# Minibinder design against a bacterial DUF3997 domain-containing protein

Target sequence: MKKFIFISTIVVLAMITSCSEQKYPDLGEGYKFDTGDGNSLAIVNSENTVMVSMEILDYAFDSTFIIASQRPWDVPNVPDIKDMTYNQRNEAFEKSTFRQYWIINKKEKSEYSLDTLSKLARYSNVYGPFKKEEYLQKRDELGVPRELKLKE

Starting binder: EREELLDAFAEFMEEYAERVRDVAEAIADDASSDGNSKDGKRQINELRLMLQEFFQQVRAYLEAIAEQ

Backbone model:
Amino acid sequence: MKKFIFISTIVVLAMITSCSEQKYPDLGEGYKFDTGDGNSLAIVNSENTVMVSMEILDYAFDSTFIIASQRPWDVPNVPDIKDMTYNQRNEAFEKSTFRQYWIINKKEKSEYSLDTLSKLARYSNVYGPFKKEEYLQKRDELGVPRELKLKE
Amino acid sequence: EREELLDAFAEFMEEYAERVRDVAEAIADDASSDGNSKDGKRQINELRLMLQEFFQQVRAYLEAIAEQ
């Protein structure tokens, strides 16, 4: 009796999980989206390490690359942002048209290390953030196929 | 070089703690819209991602310091 109740509970939970509509695809090589509650999209690796932070607005991928556009939380073109409250920053974020672009090469080794010049940790196979013009140049430099495109 | 890394780590710790506190205060101020509203769910997810990125950076600093 108790074993069947436990097994049935596990099966129901598995069926609920299996019946969930997957809105976002597997990105290959263990890369995936972290959707939170479905409203805040970031890209993570197989270990759930954040590779590109929220909020991803558009993406595309093939067997080698992931490309993405992002509306960053830190909106760089808002004067006096450091003097704003969180709610004021959130309003600026929601209104922001600022975009950053990212390229991940899934076939390159991903090493996480501190860049002593910038004092920020970086992944060796994650390129960005770029403004649009820089991103377009980096696509060609890194060998991203022309047919792999973002909608914008 | 070790001293520079420790100084950078201390600055990072101080700045990030302030950001985490700001997000937590915003969630507390919006008590009627906690984790069940769209804004509350976004705030909670932002805090989770901030903490996850924080620990990623802490690990990188500690690894760099240990290699000195």

All structures and mutation effects here are computed, not measured by experiment.

## Q52L

The Q52L candidate is predicted to bind about as well as the baseline, the starting design, and is not kept. Binder Gln52 hydrogen-bonds to the backbone of target Asn48 and rests against Val50. Leucine loses the bond and only grazes Val50, suggesting these contacts are dispensable.

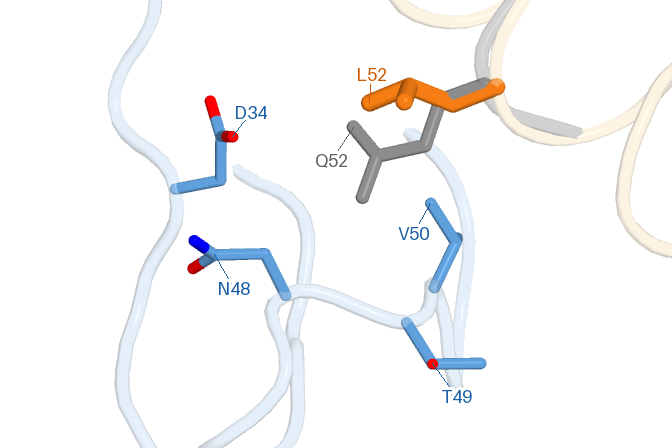
Q52L with target Asn48 and Val50, showing the old side chain in gray, the new one in orange and target residues in blue. These views use one predicted model apiece and draw its polar contacts as dashes; the text follows the consensus of the predictions, so the two can differ.

## E46K/R59E/Y61F

If tested, E46K/R59E/Y61F should come out level with the baseline, which stays. Binder Lys46 still lies against target Met54 and Trp73, adds Phe93, and hydrogen-bonds to Asn90 instead of Tyr86. Binder Glu59 gives up a glancing contact with target Tyr123. Binder Phe61 keeps target Leu114 but, without a hydroxyl, loses the bond to the Lys119 backbone.

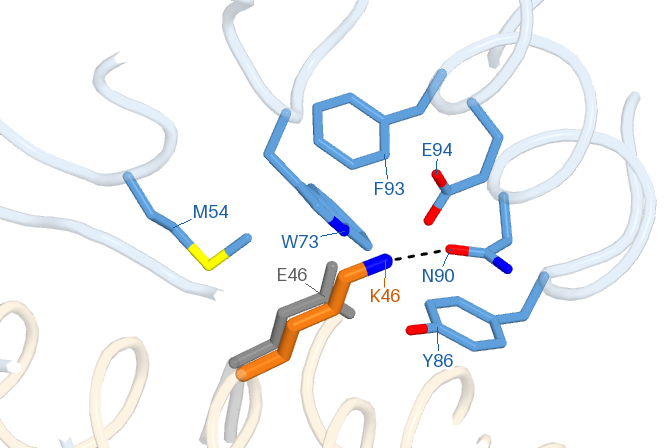
E46K with target Met54, Trp73, Tyr86, Asn90 and Phe93.

## E46N/L49A/Q52M

Grafting E46N/L49A/Q52M onto the baseline loosens its predicted grip. The candidate has no reliable docked arrangement, so its contacts are unknown. Shortening binder Glu46 and Leu49, which both cover target Met54, may strip away useful packing.

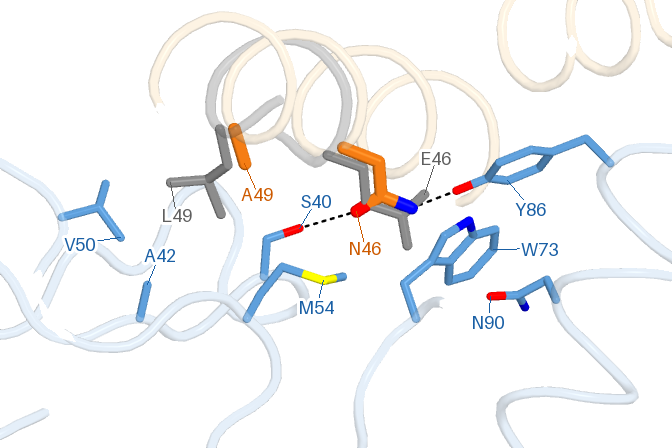
E46N and L49A with target Ala42, Met54, Trp73 and Tyr86.

## R48L/Y61E

If R48L/Y61E goes ahead, the baseline is expected to remain the better binder. Again the binder cannot be placed with certainty. Leucine cannot make binder Arg48's salt bridge to target Asp34, and glutamate puts a charge where binder Tyr61 meets target Leu114. Either could be responsible.

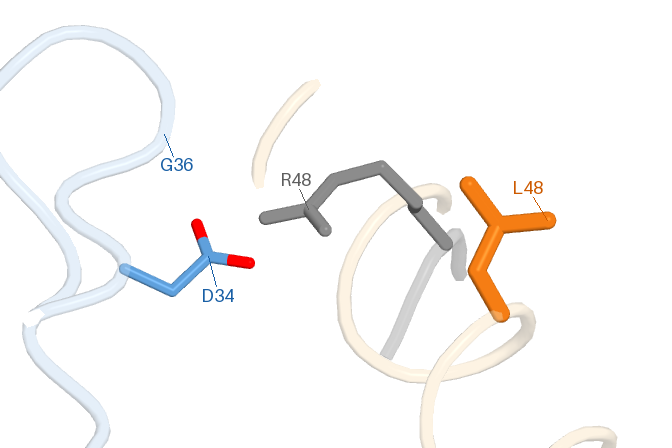
R48L, laid onto the earlier design's pose, with target Asp34 and Gly36.

## E53D

Following E53D, predicted affinity decreases relative to the baseline. Binder Glu53 leans on target Val50 and hydrogen-bonds to target Ser53. Aspartate has the same charge but may be too short to reach them, although the candidate's placement is too uncertain to tell.

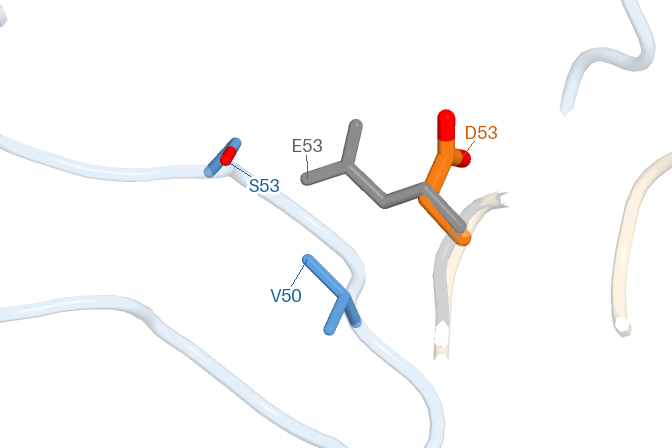
E53D with target Val50 and Ser53.

## R42K

The R42K candidate's computed binding is equivalent to the baseline's, and it is set aside. Binder Arg42 forms salt bridges with target Glu55 and Glu94 but sits near the positive Arg71. Lysine keeps only the Glu94 bridge, so lost attraction and relieved repulsion may cancel.

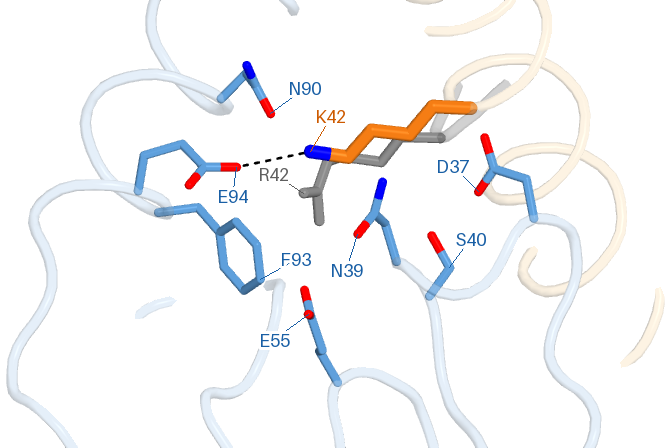
R42K with target Glu55 and Glu94.

## E46H

In a test, E46H should come out ahead of the baseline. Like glutamate, binder His46 touches target Met54 and Trp73 and hydrogen-bonds to Tyr86, but it also packs against Tyr86. A largely neutral ring probably suits this aromatic patch better than a carboxylate. The binder's first helix gains contacts with target Tyr86 and Arg89, while its Arg42 loses target Glu94. E46H joins the baseline.

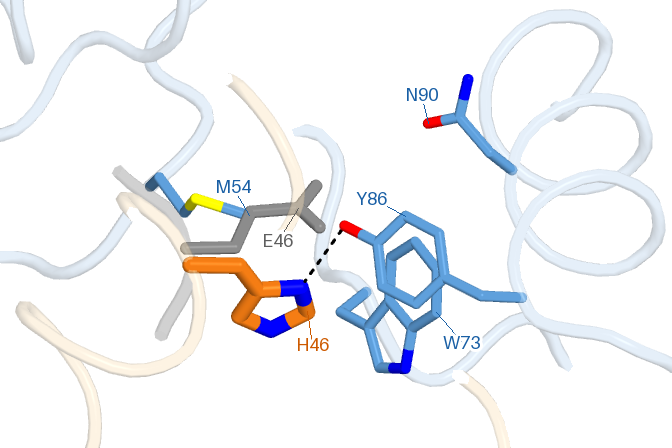
E46H with target Met54, Trp73 and Tyr86.

## D29N

Adding D29N to the baseline leaves its modelled grip unchanged, and the mutation is dropped. Both side chains merely brush target Thr85, so charge here seems unimportant. Neighbouring binder Asp30 trades target Thr85 and Tyr86 for a hydrogen bond to Asn87.

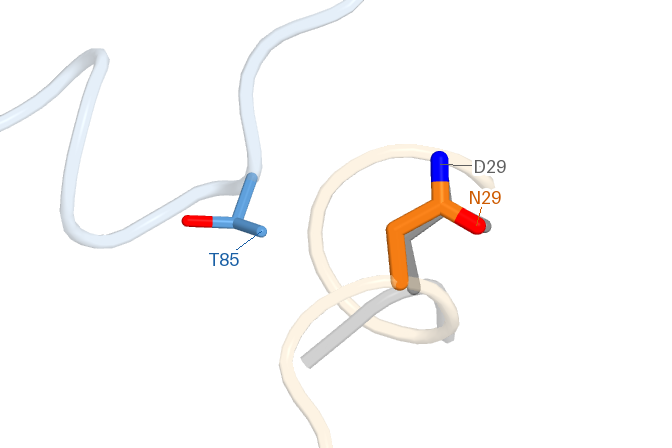
D29N with target Thr85.

## D39N/Q56I

With D39N/Q56I, the baseline is predicted to remain the stronger binder. Binder position 39 is peripheral before and after. Binder Gln56 lies against target Thr49 and Val50 and hydrogen-bonds to the Val50 backbone, whereas isoleucine cannot form that bond and makes only faint contacts. The binder also shifts, and its first helix loses contacts with target Tyr86 and Arg89.

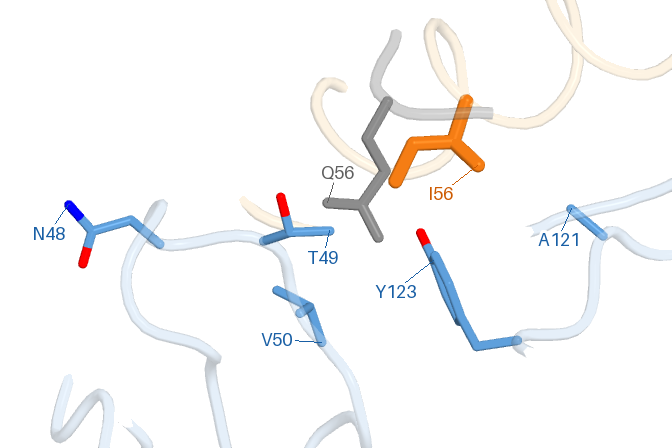
Q56I with target Thr49, Val50, Ala121 and Tyr123.

## Y61K

After Y61K, computed affinity falls below the baseline's. Binder Tyr61 covers target Leu114 and hydrogen-bonds to the Lys119 backbone, while lysine finds no lasting partner. Since phenylalanine was tolerated in an earlier combination, the ring probably matters more than the hydroxyl.

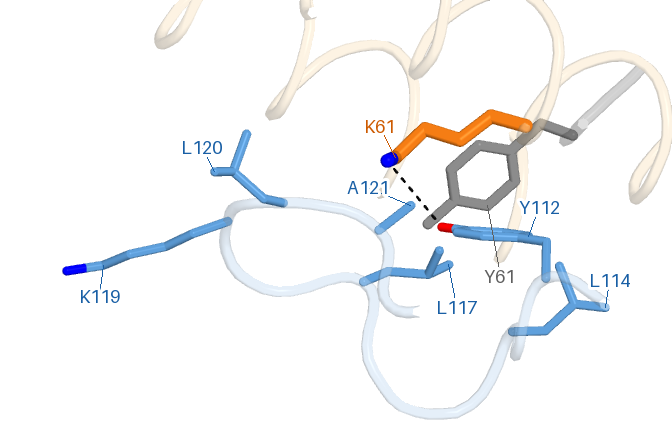
Y61K with target Leu114 and Lys119.

## Q56Y

The Q56Y candidate is predicted to bind worse than the baseline. Binder Tyr56 keeps target Thr49 and reaches Tyr112 and Tyr123, but gives up Val50 and its backbone hydrogen bond. Isoleucine lost these too, suggesting that glutamine's hold on this loop is worth more than added bulk.

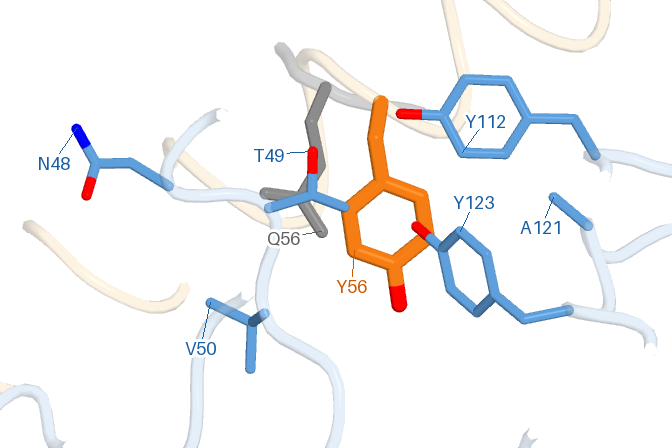
Q56Y with target Thr49, Val50, Tyr112 and Tyr123.

## Q43M/Q57N/A60V

If tested, Q43M/Q57N/A60V should finish ahead of the baseline. Binder Met43 stays against target Tyr86 but loses glutamine's hydrogen bond to Asn87. Binder Asn57 preserves the bond to the target Ala121 backbone. Where binder Ala60 touches only target Tyr112, valine also reaches Leu114 and Ala121, plausibly filling this hydrophobic patch better. The binder shifts as well, and no mutation can take the credit alone. All three are carried forward.

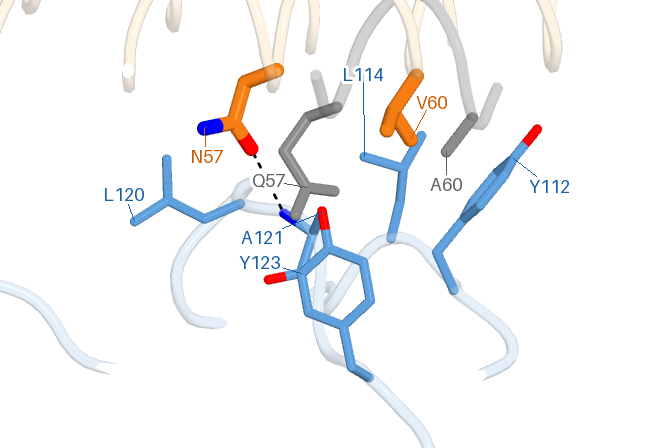
A60V and Q57N with target Tyr112, Leu114, Leu120 and Ala121.

## V20M/R42K

Grafting V20M/R42K onto the baseline improves its predicted grip. Binder position 20 has no persistent target contact with either residue. Binder Lys42 stays against target Asn39 and swaps arginine's hydrogen bond to Asn90 for a salt bridge with Glu94. That bridge may help, but R42K alone was neutral on the starting design, so the source of the gain is unresolved. Both mutations enter the baseline.

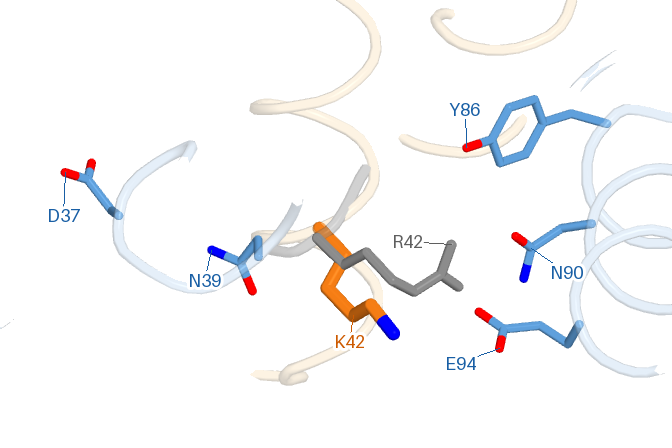
R42K with target Asn39, Asn90 and Glu94.

## F12S/V23A

If F12S/V23A goes ahead, the baseline is expected to be the better binder. Binder Phe12 rests on target Leu120, a contact that serine loses, while binder Ala23 still meets target Tyr86 as valine does. Binder Asn57 also lets go of target Leu120 and the Ala121 backbone.

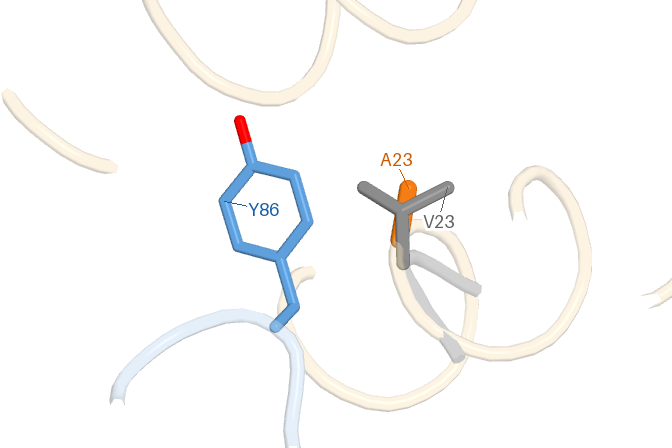
V23A with target Tyr86.

## F12S

Following F12S alone, predicted affinity drops far below the baseline's. Again both binder positions 12 and 57 lose contact with target Leu120. A small polar residue evidently cannot replace the ring against this leucine. The contacts do not explain why the double mutant suffers less.

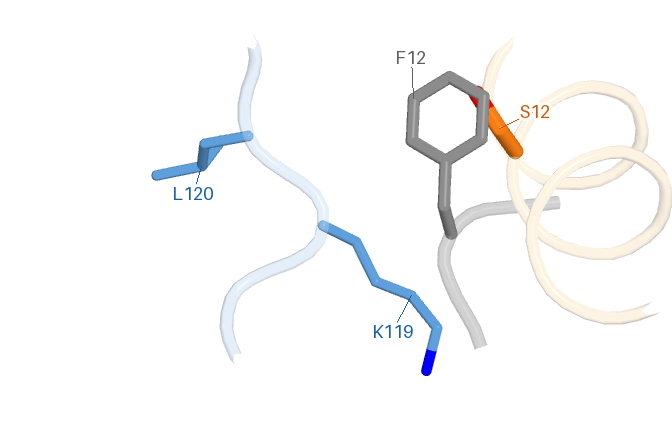
F12S with target Lys119 and Leu120.

## L49I/E53D

The L49I/E53D candidate's modelled binding is far worse than the baseline's. Binder Ile49 touches target Val50 in place of leucine's partner, Met54. Binder Asp53 holds neither target Val50 nor Ser53, supporting the idea that it is too short. E53D was already unfavorable alone, so isoleucine's share is unclear.

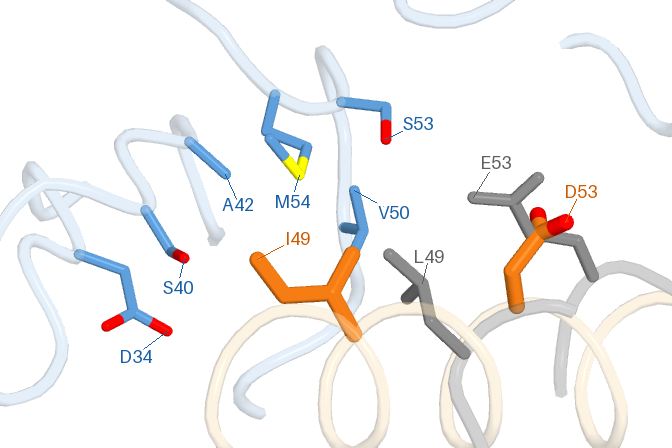
L49I and E53D with target Val50, Ser53 and Met54.

## Q52H/Y61D

In a test, Q52H/Y61D should come out far behind the baseline. Binder His52 retains glutamine's contacts with target Asn48 and Val50. Binder Asp61 still touches target Leu114 but hydrogen-bonds to Tyr112 instead of the Lys119 backbone. The binder shifts, its Glu11 leaving target Lys119 and its Phe12 and Asn57 leaving Leu120. Given the Y61K result, the missing ring is the likelier cause.

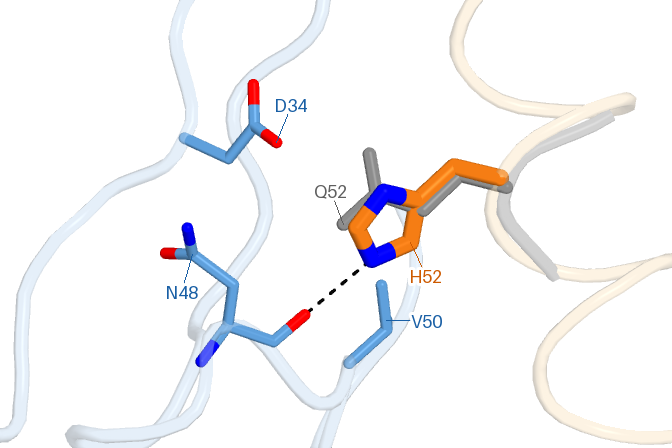
Q52H with target Asn48 and Val50.

## V23A

Introducing V23A alone leaves the baseline's predicted grip unchanged, and it is not adopted. Binder Ala23 still touches target Tyr86, so valine's extra bulk seems unnecessary. This points to F12S as the liability in the earlier pair.

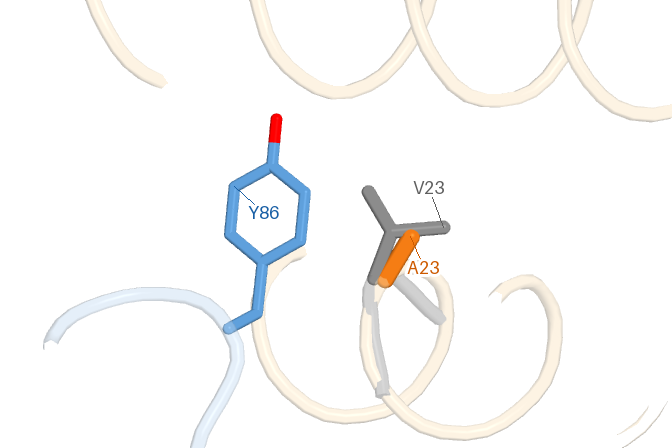
V23A with target Tyr86, the old binder laid onto the new pose.

## A8K/L49F/V60I

With A8K/L49F/V60I, the baseline is predicted to remain by far the better binder. Binder position 8 only skims the target either way. Binder Phe49 leaves target Met54 for Asp34, Gly36, Ser40 and Ala42, and binder Ile60 keeps target Tyr112 and Leu114 but loses Ala121. Either larger side chain may fit poorly, though neither is tried alone.

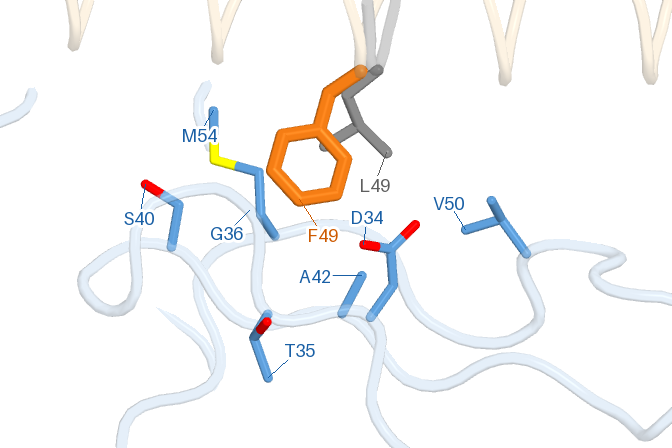
L49F with target Asp34, Gly36, Ser40, Ala42 and Met54.

## Final design

The best design carries V20M/R42K/Q43M/E46H/Q57N/A60V. It is predicted to bind far better than the starting design, and its interface is modelled with confidence.

Final binder: EREELLDAFAEFMEEYAERMRDVAEAIADDASSDGNSKDGKKMINHLRLMLQEFFQNVRVYLEAIAEQ

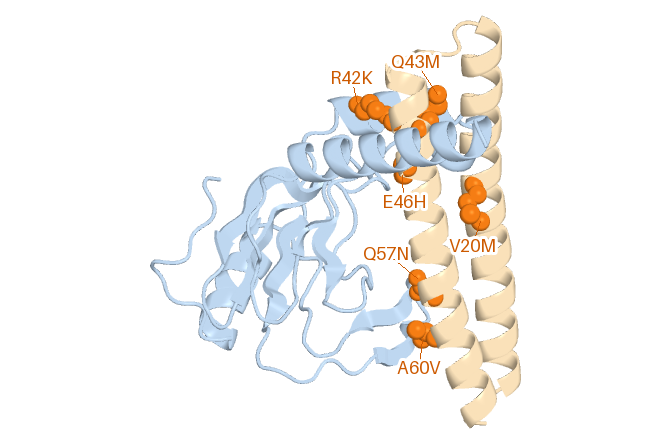
The final complex, with the target in pale blue, the binder in pale orange and side chains that differ from the start as orange spheres.

## What the target wants

The predictions favor covering two largely hydrophobic patches. At target Met54, Trp73 and Tyr86, they favor binder His46, the one gain traced to a single mutation, alongside Leu49 and Met43. At target Tyr112, Leu114, Leu120 and Ala121, they favor aromatic rings at binder positions 12 and 61. Binder Val60 and Asn57 also sit here, though their benefit appears only in combination.

Between the patches, the predictions favor polar side chains with enough reach: binder Glu53 for target Ser53, and binder Gln56 for the target Val50 backbone. Binder Lys42 and Arg48 pair with target Glu94 and Asp34, but their separate value is less certain. Binder positions 23, 29 and 52 each tolerate a substitution.

The changes to avoid are a small polar residue at binder position 12, a charge at 61, aspartate at 53 and bulky replacements for Gln56. Every candidate replacing binder Leu49 also has weaker predicted binding, though always with other mutations present.